# Side-chain swaps in a minibinder against a pentapeptide repeat protein

The target was a pentapeptide repeat-containing protein from Leptolyngbyaceae.

Target sequence: MKNSARSISYWVTGCLATLVMTASSAVAANPEQLQELITTGQCPGCDLVGADLTGAHLIGADLRNANLTGANLSHANLEGADLTGANLTGANLTKTFLTNASLAKANLSRADMTSAVAYNADVSRAVLDNITIVNAELFGTPINVGSDTDE

Starting binder sequence: MKELILYLKLYDLKNKRTFILEIFRIDDDGILDVYTSYNGRPRRFEAPEKSVYRYVKRLLARKDYEVVEREVN

Structure prediction before any mutation:
Amino acid sequence: MKNSARSISYWVTGCLATLVMTASSAVAANPEQLQELITTGQCPGCDLVGADLTGAHLIGADLRNANLTGANLSHANLEGADLTGANLTGANLTKTFLTNASLAKANLSRADMTSAVAYNADVSRAVLDNITIVNAELFGTPINVGSDTDE
Amino acid sequence: MKELILYLKLYDLKNKRTFILEIFRIDDDGILDVYTSYNGRPRRFEAPEKSVYRYVKRLLARKDYEVVEREVN
């Protein structure tokens, strides 16, 4: 039987996925959701894969559980943003401002935070595999990749 | 001439650092001029009014900050 039968909407988007489909059917960046984020700062759960958010003004934005895989956030201002549970795998966070942001439970695998500024950001339970933090300023943000942030 | 709208001084109870936020209205419609300082490191940026108020709301909701001073005009 079949696939999809009504199935449904496993994909609210019509992509035919396996039955282990997650709530996120992130397929590709959605231009309407990108515009909504830019306009309102509110895009929880959004599909922003590969989005160009260079220099974006996203202070205080709601990006909980957003899929930002491979997104370019270089020079963006994300101070105070809520990125709880967001997927930032492979994201470009170079020179991004993340002071006071929540990255709790976020996936930052392979993210590039070169020269980012993230004071007092919440990284509780974040996934940090292969993160790059060269020259990052991380006072109060406990990202553990050895002792290169000492002193 | 810019007028101060909000001055907020928060103490980070976890890391024992001071965060200061100052918001000024400039003549442009809907854009605010924002000065911040954490651990002595200053920043300045301009941002839409709604975004700035959203940031303030999140700062005031954080459990690890204690309000030390607040001035509203």

All structures and changes in binding were predicted by computer rather than measured experimentally.

## Step 1

Swapping F19->S, R54->Y and R62->S in the starting binder was predicted to diminish binding greatly, and the variant could not be placed reliably. Binder R54, on the helix, had hydrogen-bonded to the backbone of target T40, I59 and G60, and binder loop residue R62 to that of target N100 and N120. Arginine's long reach and multiple donors suit exposed backbone oxygens, so these losses probably mattered. The starting design remained the parent, meaning the best design so far.

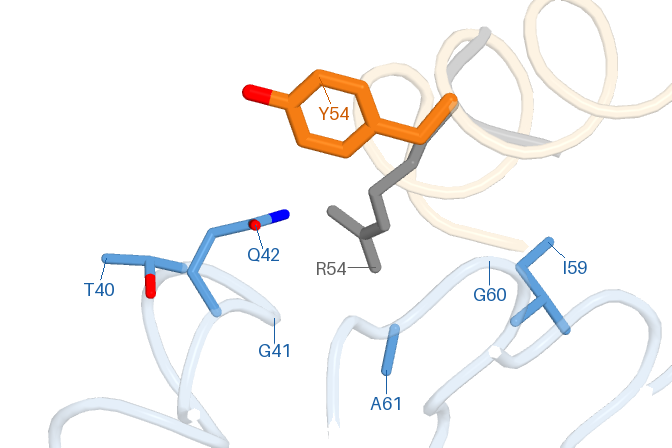
R54->Y, laid onto the parent's pose near target T40, I59 and G60, with the old side chain gray, the new one orange and target residues blue. In every panel, a dashed line is a polar contact in that particular model; only those that persist from model to model count as bonds in the text.

## Step 2

With K14->D, I23->V and S51->G, the binder ranked far lower and had no dependable pose. Its helix residue S51 had rested against target I59, its K14 had only grazed target N120 and G140, and its I23 had lacked a steady partner. These modest contacts did not explain so large a drop.

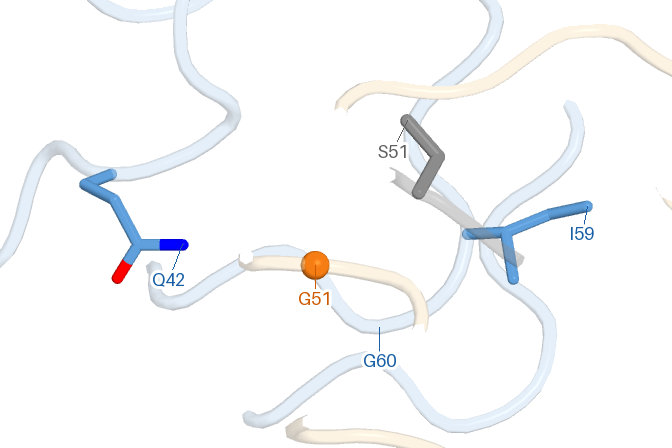
S51->G beside target Q42, I59 and G60.

## Step 3

Predicted affinity fell steeply with R54->Q, L59->F and R62->L, and no convincing complex emerged. Glutamine is shorter than arginine and leucine's side chain cannot hydrogen-bond, so the binder may again have lost its hold on the target backbone. Any effect of enlarging binder L59, which had packed against target N100, could not be separated.

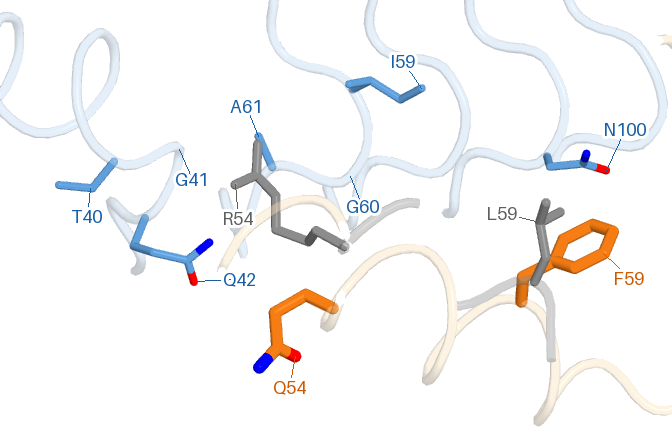
R54->Q and L59->F with target T40, I59, G60 and N100.

## Step 4

The pair K14->N and Y65->L was computed to be unfavorable. Binder Y65, on the last strand, had hydrogen-bonded to target N100 and N120, whereas leucine merely brushed them. The binder's new N14 made no steady contact, and its D12 and Y38 lost interactions with target N120. A thinner network around these asparagines was the likely cost.

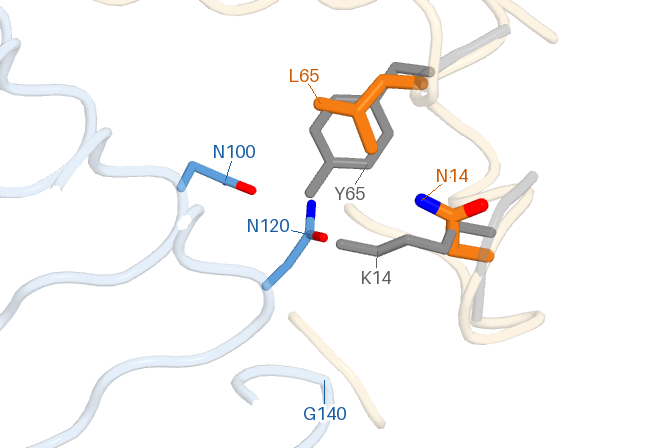
Y65->L and K14->N near target N100, N120 and G140.

## Step 5

A variant carrying R58->K, L59->M and R62->M ranked far lower than the parent. On the binder's helix, R58 had bonded to the backbone of target G60 and formed a salt bridge with target D82. Lysine kept the charge but reached the backbone of target A81 and N100 instead. Binder M59 still packed against target N100, but binder M62 had no steady partner, and binder R43 lost its salt bridge to target E79.

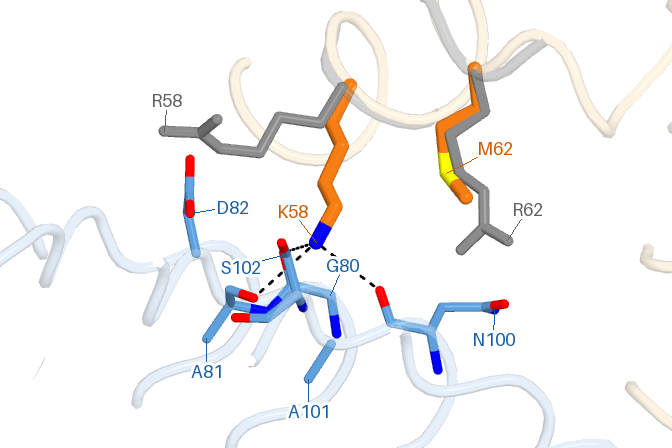
R58->K and R62->M near target A81, D82 and N100, with the parent laid onto the new pose.

## Step 6

Together, R54->Y and R62->W were predicted to diminish binding severely, leaving the binder's placement uncertain. Only the arginines changed, which showed that at least one of these swaps was costly. Rigid aromatic rings probably could not reproduce the hydrogen bonds to the backbone around target G60 and N100.

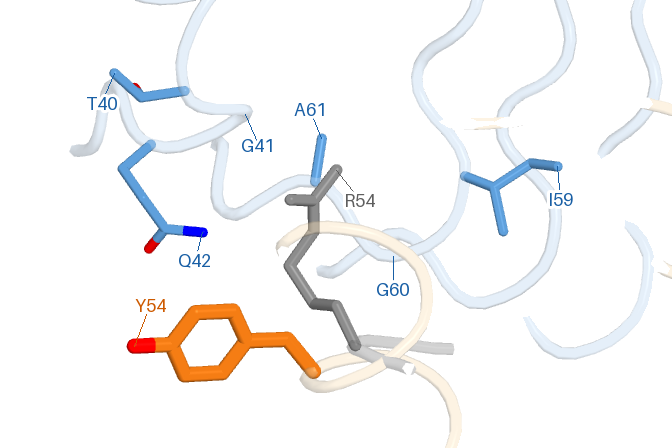
R54->Y alongside target T40, I59 and G60.

## Step 7

The swaps R41->L, R62->A and Y65->W were computed to be highly unfavorable. Binder L41, on the fourth strand, still packed against target Y119 but lacked the salt bridge to target E137. Binder W65 lay against target N100 without tyrosine's hydrogen bonds, and binder A62 made no lasting contact. Packing apparently could not replace the polar interactions.

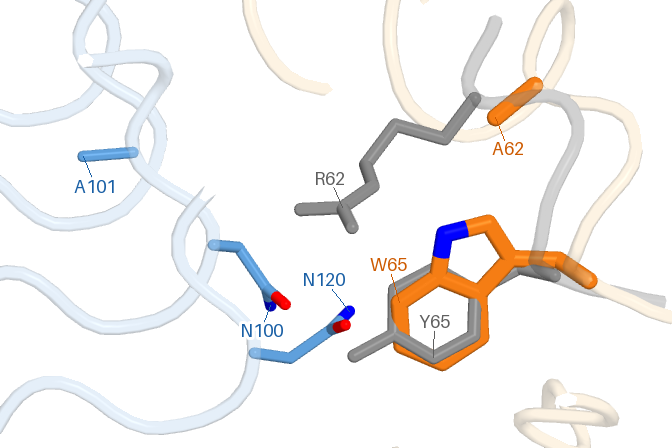
Y65->W and R62->A beside target N100, A101 and N120.

## Step 8

After R25->D and R70->Y, predicted affinity fell. Neither binder strand position touched the target steadily before or after, and binder R41 even gained a hydrogen bond to target Y119. The contacts therefore offered no explanation, and the starting design was still the parent.

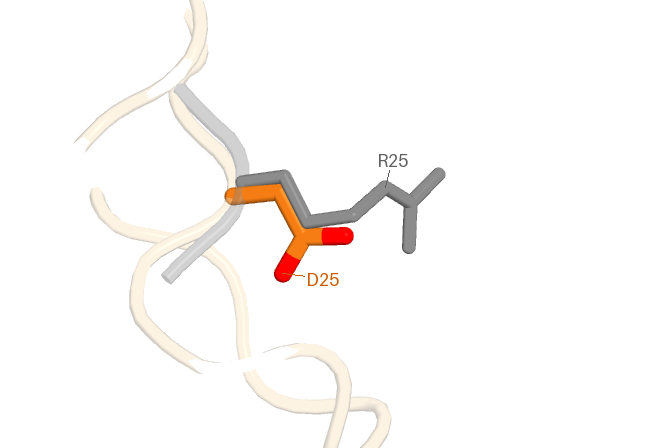
R25->D, with no target residue close enough to draw.

## Step 9

The combination of E46->Y, K50->E and S51->G was predicted to boost binding and became the new parent. On the binder's fourth strand, E46 had only skimmed target H57, while Y46 hydrogen-bonded to it through its own backbone. On the binder's helix, position 50 stayed out of contact, G51 touched target I59 more lightly than serine had, and Y55 gained packing against target N100. The binder may have settled slightly differently, but no single swap could be credited.

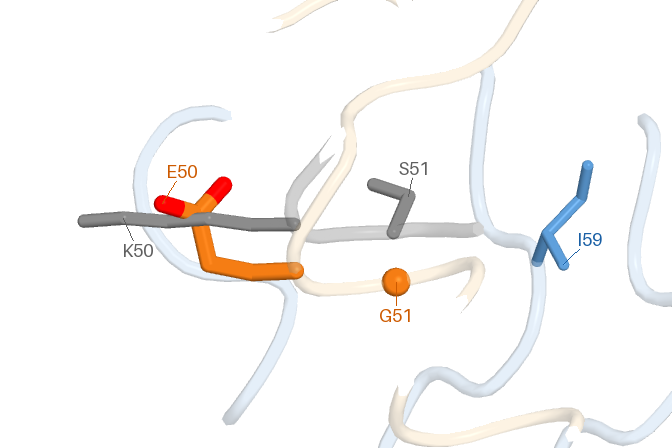
S51->G and K50->E with target I59.

## Step 10

With R17->I, G51->I and R62->Y, the design ranked far lower than the new parent and lacked a trustworthy pose. Binder R17, on the second strand, had packed against target F139, and binder R62 had hydrogen-bonded to target N100 and N120. Losing those bonds fitted the earlier declines, although branched isoleucine might also have crowded target I59.

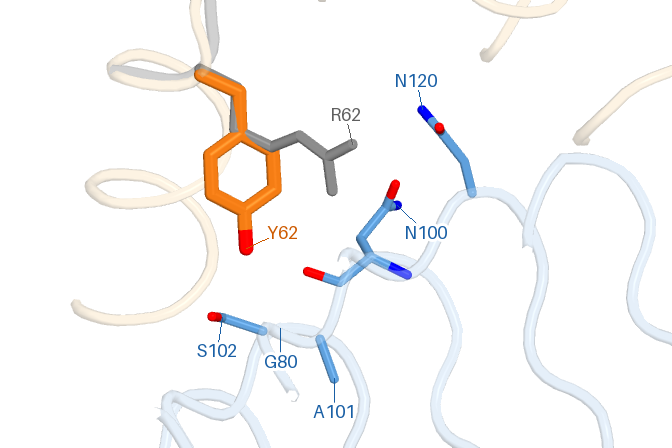
R62->Y, laid onto the parent's pose near target N100 and N120.

## Step 11

Predicted affinity rose with T36->Q and A47->G, and both were carried forward. Binder T36, on the third strand, had scarcely reached target E79, whereas the longer glutamine hydrogen-bonded to it. Binder G47 kept only a light touch on target I59. Elsewhere in the binder, R43 regained packing against target E79, Y55 lost its bond to that residue, and R58 gained one to the backbone of target A61. Pairing an amide donor with the carboxylate plausibly helped, though neither swap was tested alone.

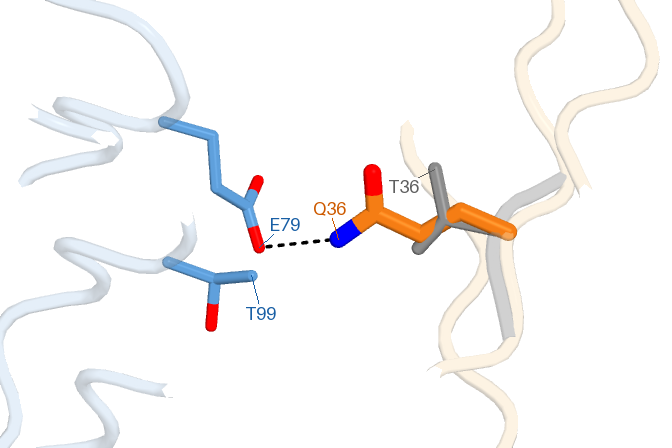
T36->Q near target E79 and T99, with the previous parent laid onto the new pose.

## Step 12

The swaps L21->M, I26->V and D28->G left predicted affinity essentially unchanged and were not kept. These binder positions, in the second strand and the following loop, had no stable target contact in either design.

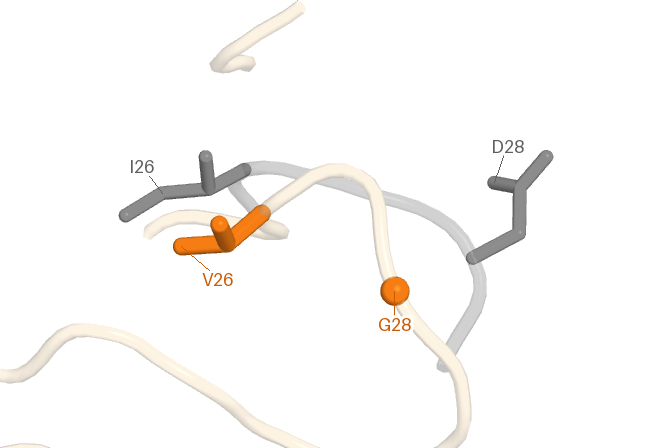
I26->V and D28->G, with no target residue near enough to show.

## Step 13

A variant with D27->N, N39->D and G51->M ranked about level with the parent, which was retained. Binder M51 packed against target I59 and binder loop residue D39 against target F139, while binder N27 stayed clear. These gains may have been offset, since binder R54 and R58 lost hydrogen bonds to the backbone of target G60 and A61, respectively.

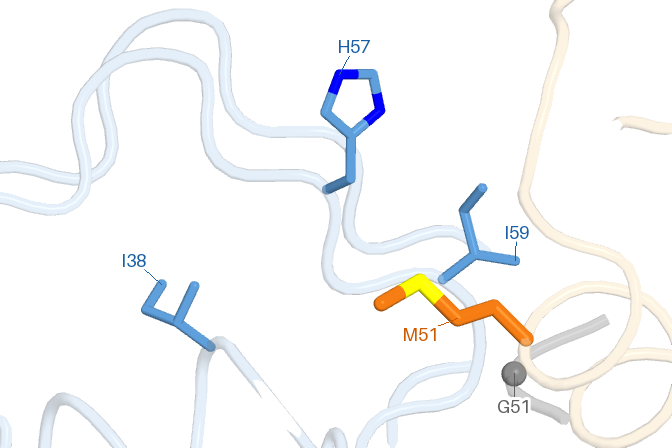
G51->M beside target I38, H57 and I59.

## Step 14

Combining F19->H with R54->S was computed to be strongly unfavorable, and no reliable binding mode was found. Binder F19, on the second strand, had only grazed target N100. The likelier cause was binder position 54, where serine is probably too short to bridge target T40 and G60.

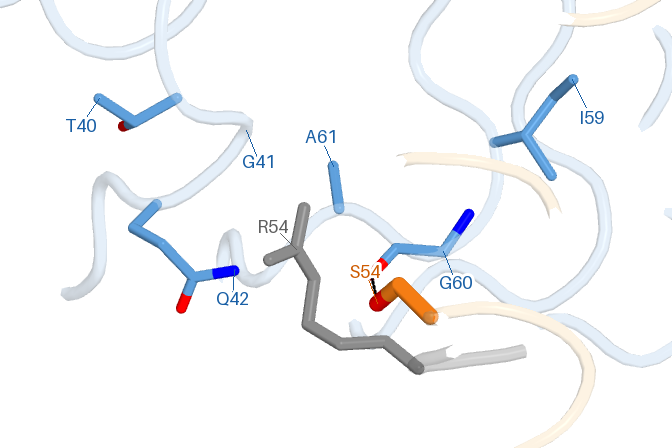
R54->S near target T40, I59 and G60.

## Step 15

Predicted affinity fell sharply with R17->E, F19->V and Y55->R, and the pose became uncertain. From the helix, binder Y55 had packed against target I59, E79, G80 and N100 and hydrogen-bonded to the last. Flexible arginine may have filled that site poorly, but the charge reversal at binder R17, beside target F139, could also have contributed.

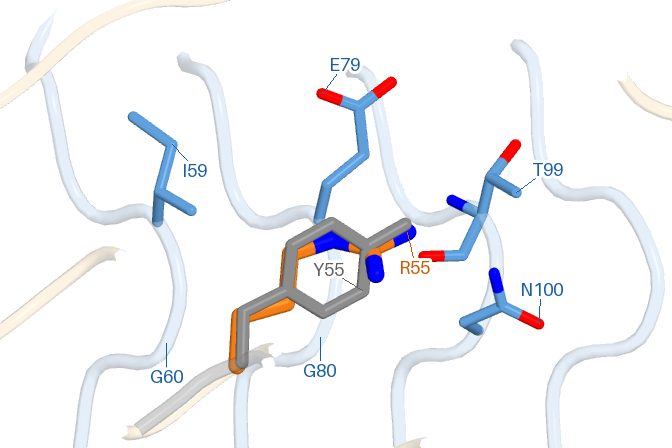
Y55->R, laid onto the parent's pose among target I59, E79, G80 and N100.

## Step 16

The swaps F19->Y, F45->M and R54->L were predicted to diminish binding greatly, with no credible placement on the target. Binder F45, on the fourth strand, had laid its ring against target I59 and E79. Its importance remained unclear, because leucine at binder position 54 also removed the donors that had held the target backbone.

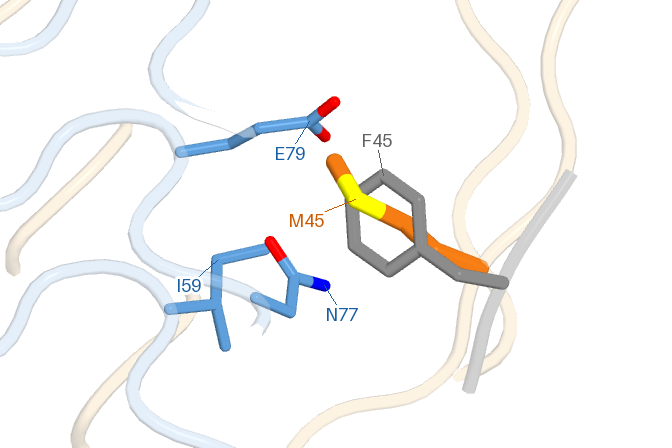
F45->M beside target I59, N77 and E79.

## The final design and what the target favors

The best design came from step 11 and ranked far higher than the start, with a confidently predicted interface. It carried T36->Q, E46->Y, A47->G, K50->E and S51->G.

Final binder sequence: MKELILYLKLYDLKNKRTFILEIFRIDDDGILDVYQSYNGRPRRFYGPEEGVYRYVKRLLARKDYEVVEREVN

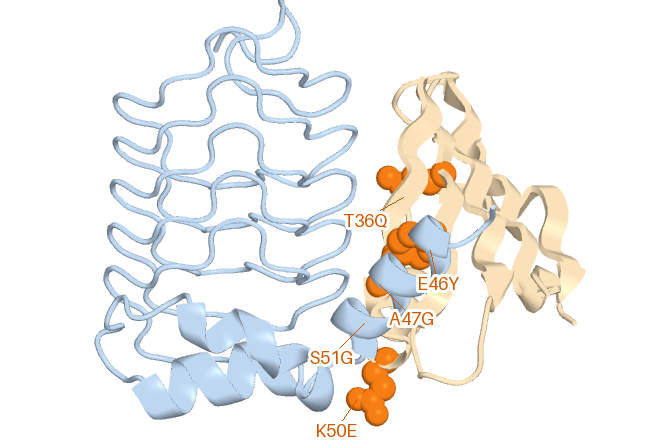
The final complex, with the target pale blue, the binder pale orange and side chains that differ from the start as orange spheres.

The predictions favored long hydrogen-bond donors facing the target's exposed loop backbone. Binder R54 held target T40 and G60, binder R58 held target G60, A61 and G80, and binder R62 held target N100 and N120. Every variant that replaced any of these arginines ranked far lower, although none was a single swap.

Polar partners were also favored around target N100 and N120, supplied by binder D12, D64 and Y65, and at target E79, supplied by binder Q36 and R43. Aromatic rings provided much of the packing, with binder F45 and Y55 against target I59 and E79, and binder Y38 against target Y119 and F139. Near target I59, the best binder had glycines at positions 47 and 51, though methionine at 51 was tolerated in one combination.

The predictions argued against short, aliphatic or aromatic replacements for binder R54 and R62 and, more tentatively, against lysine at binder position 58 or giving up binder Y55 or Y65. Overall, they favored keeping the hydrogen bonds to the target's backbone and asparagines over trading them for hydrophobic contact.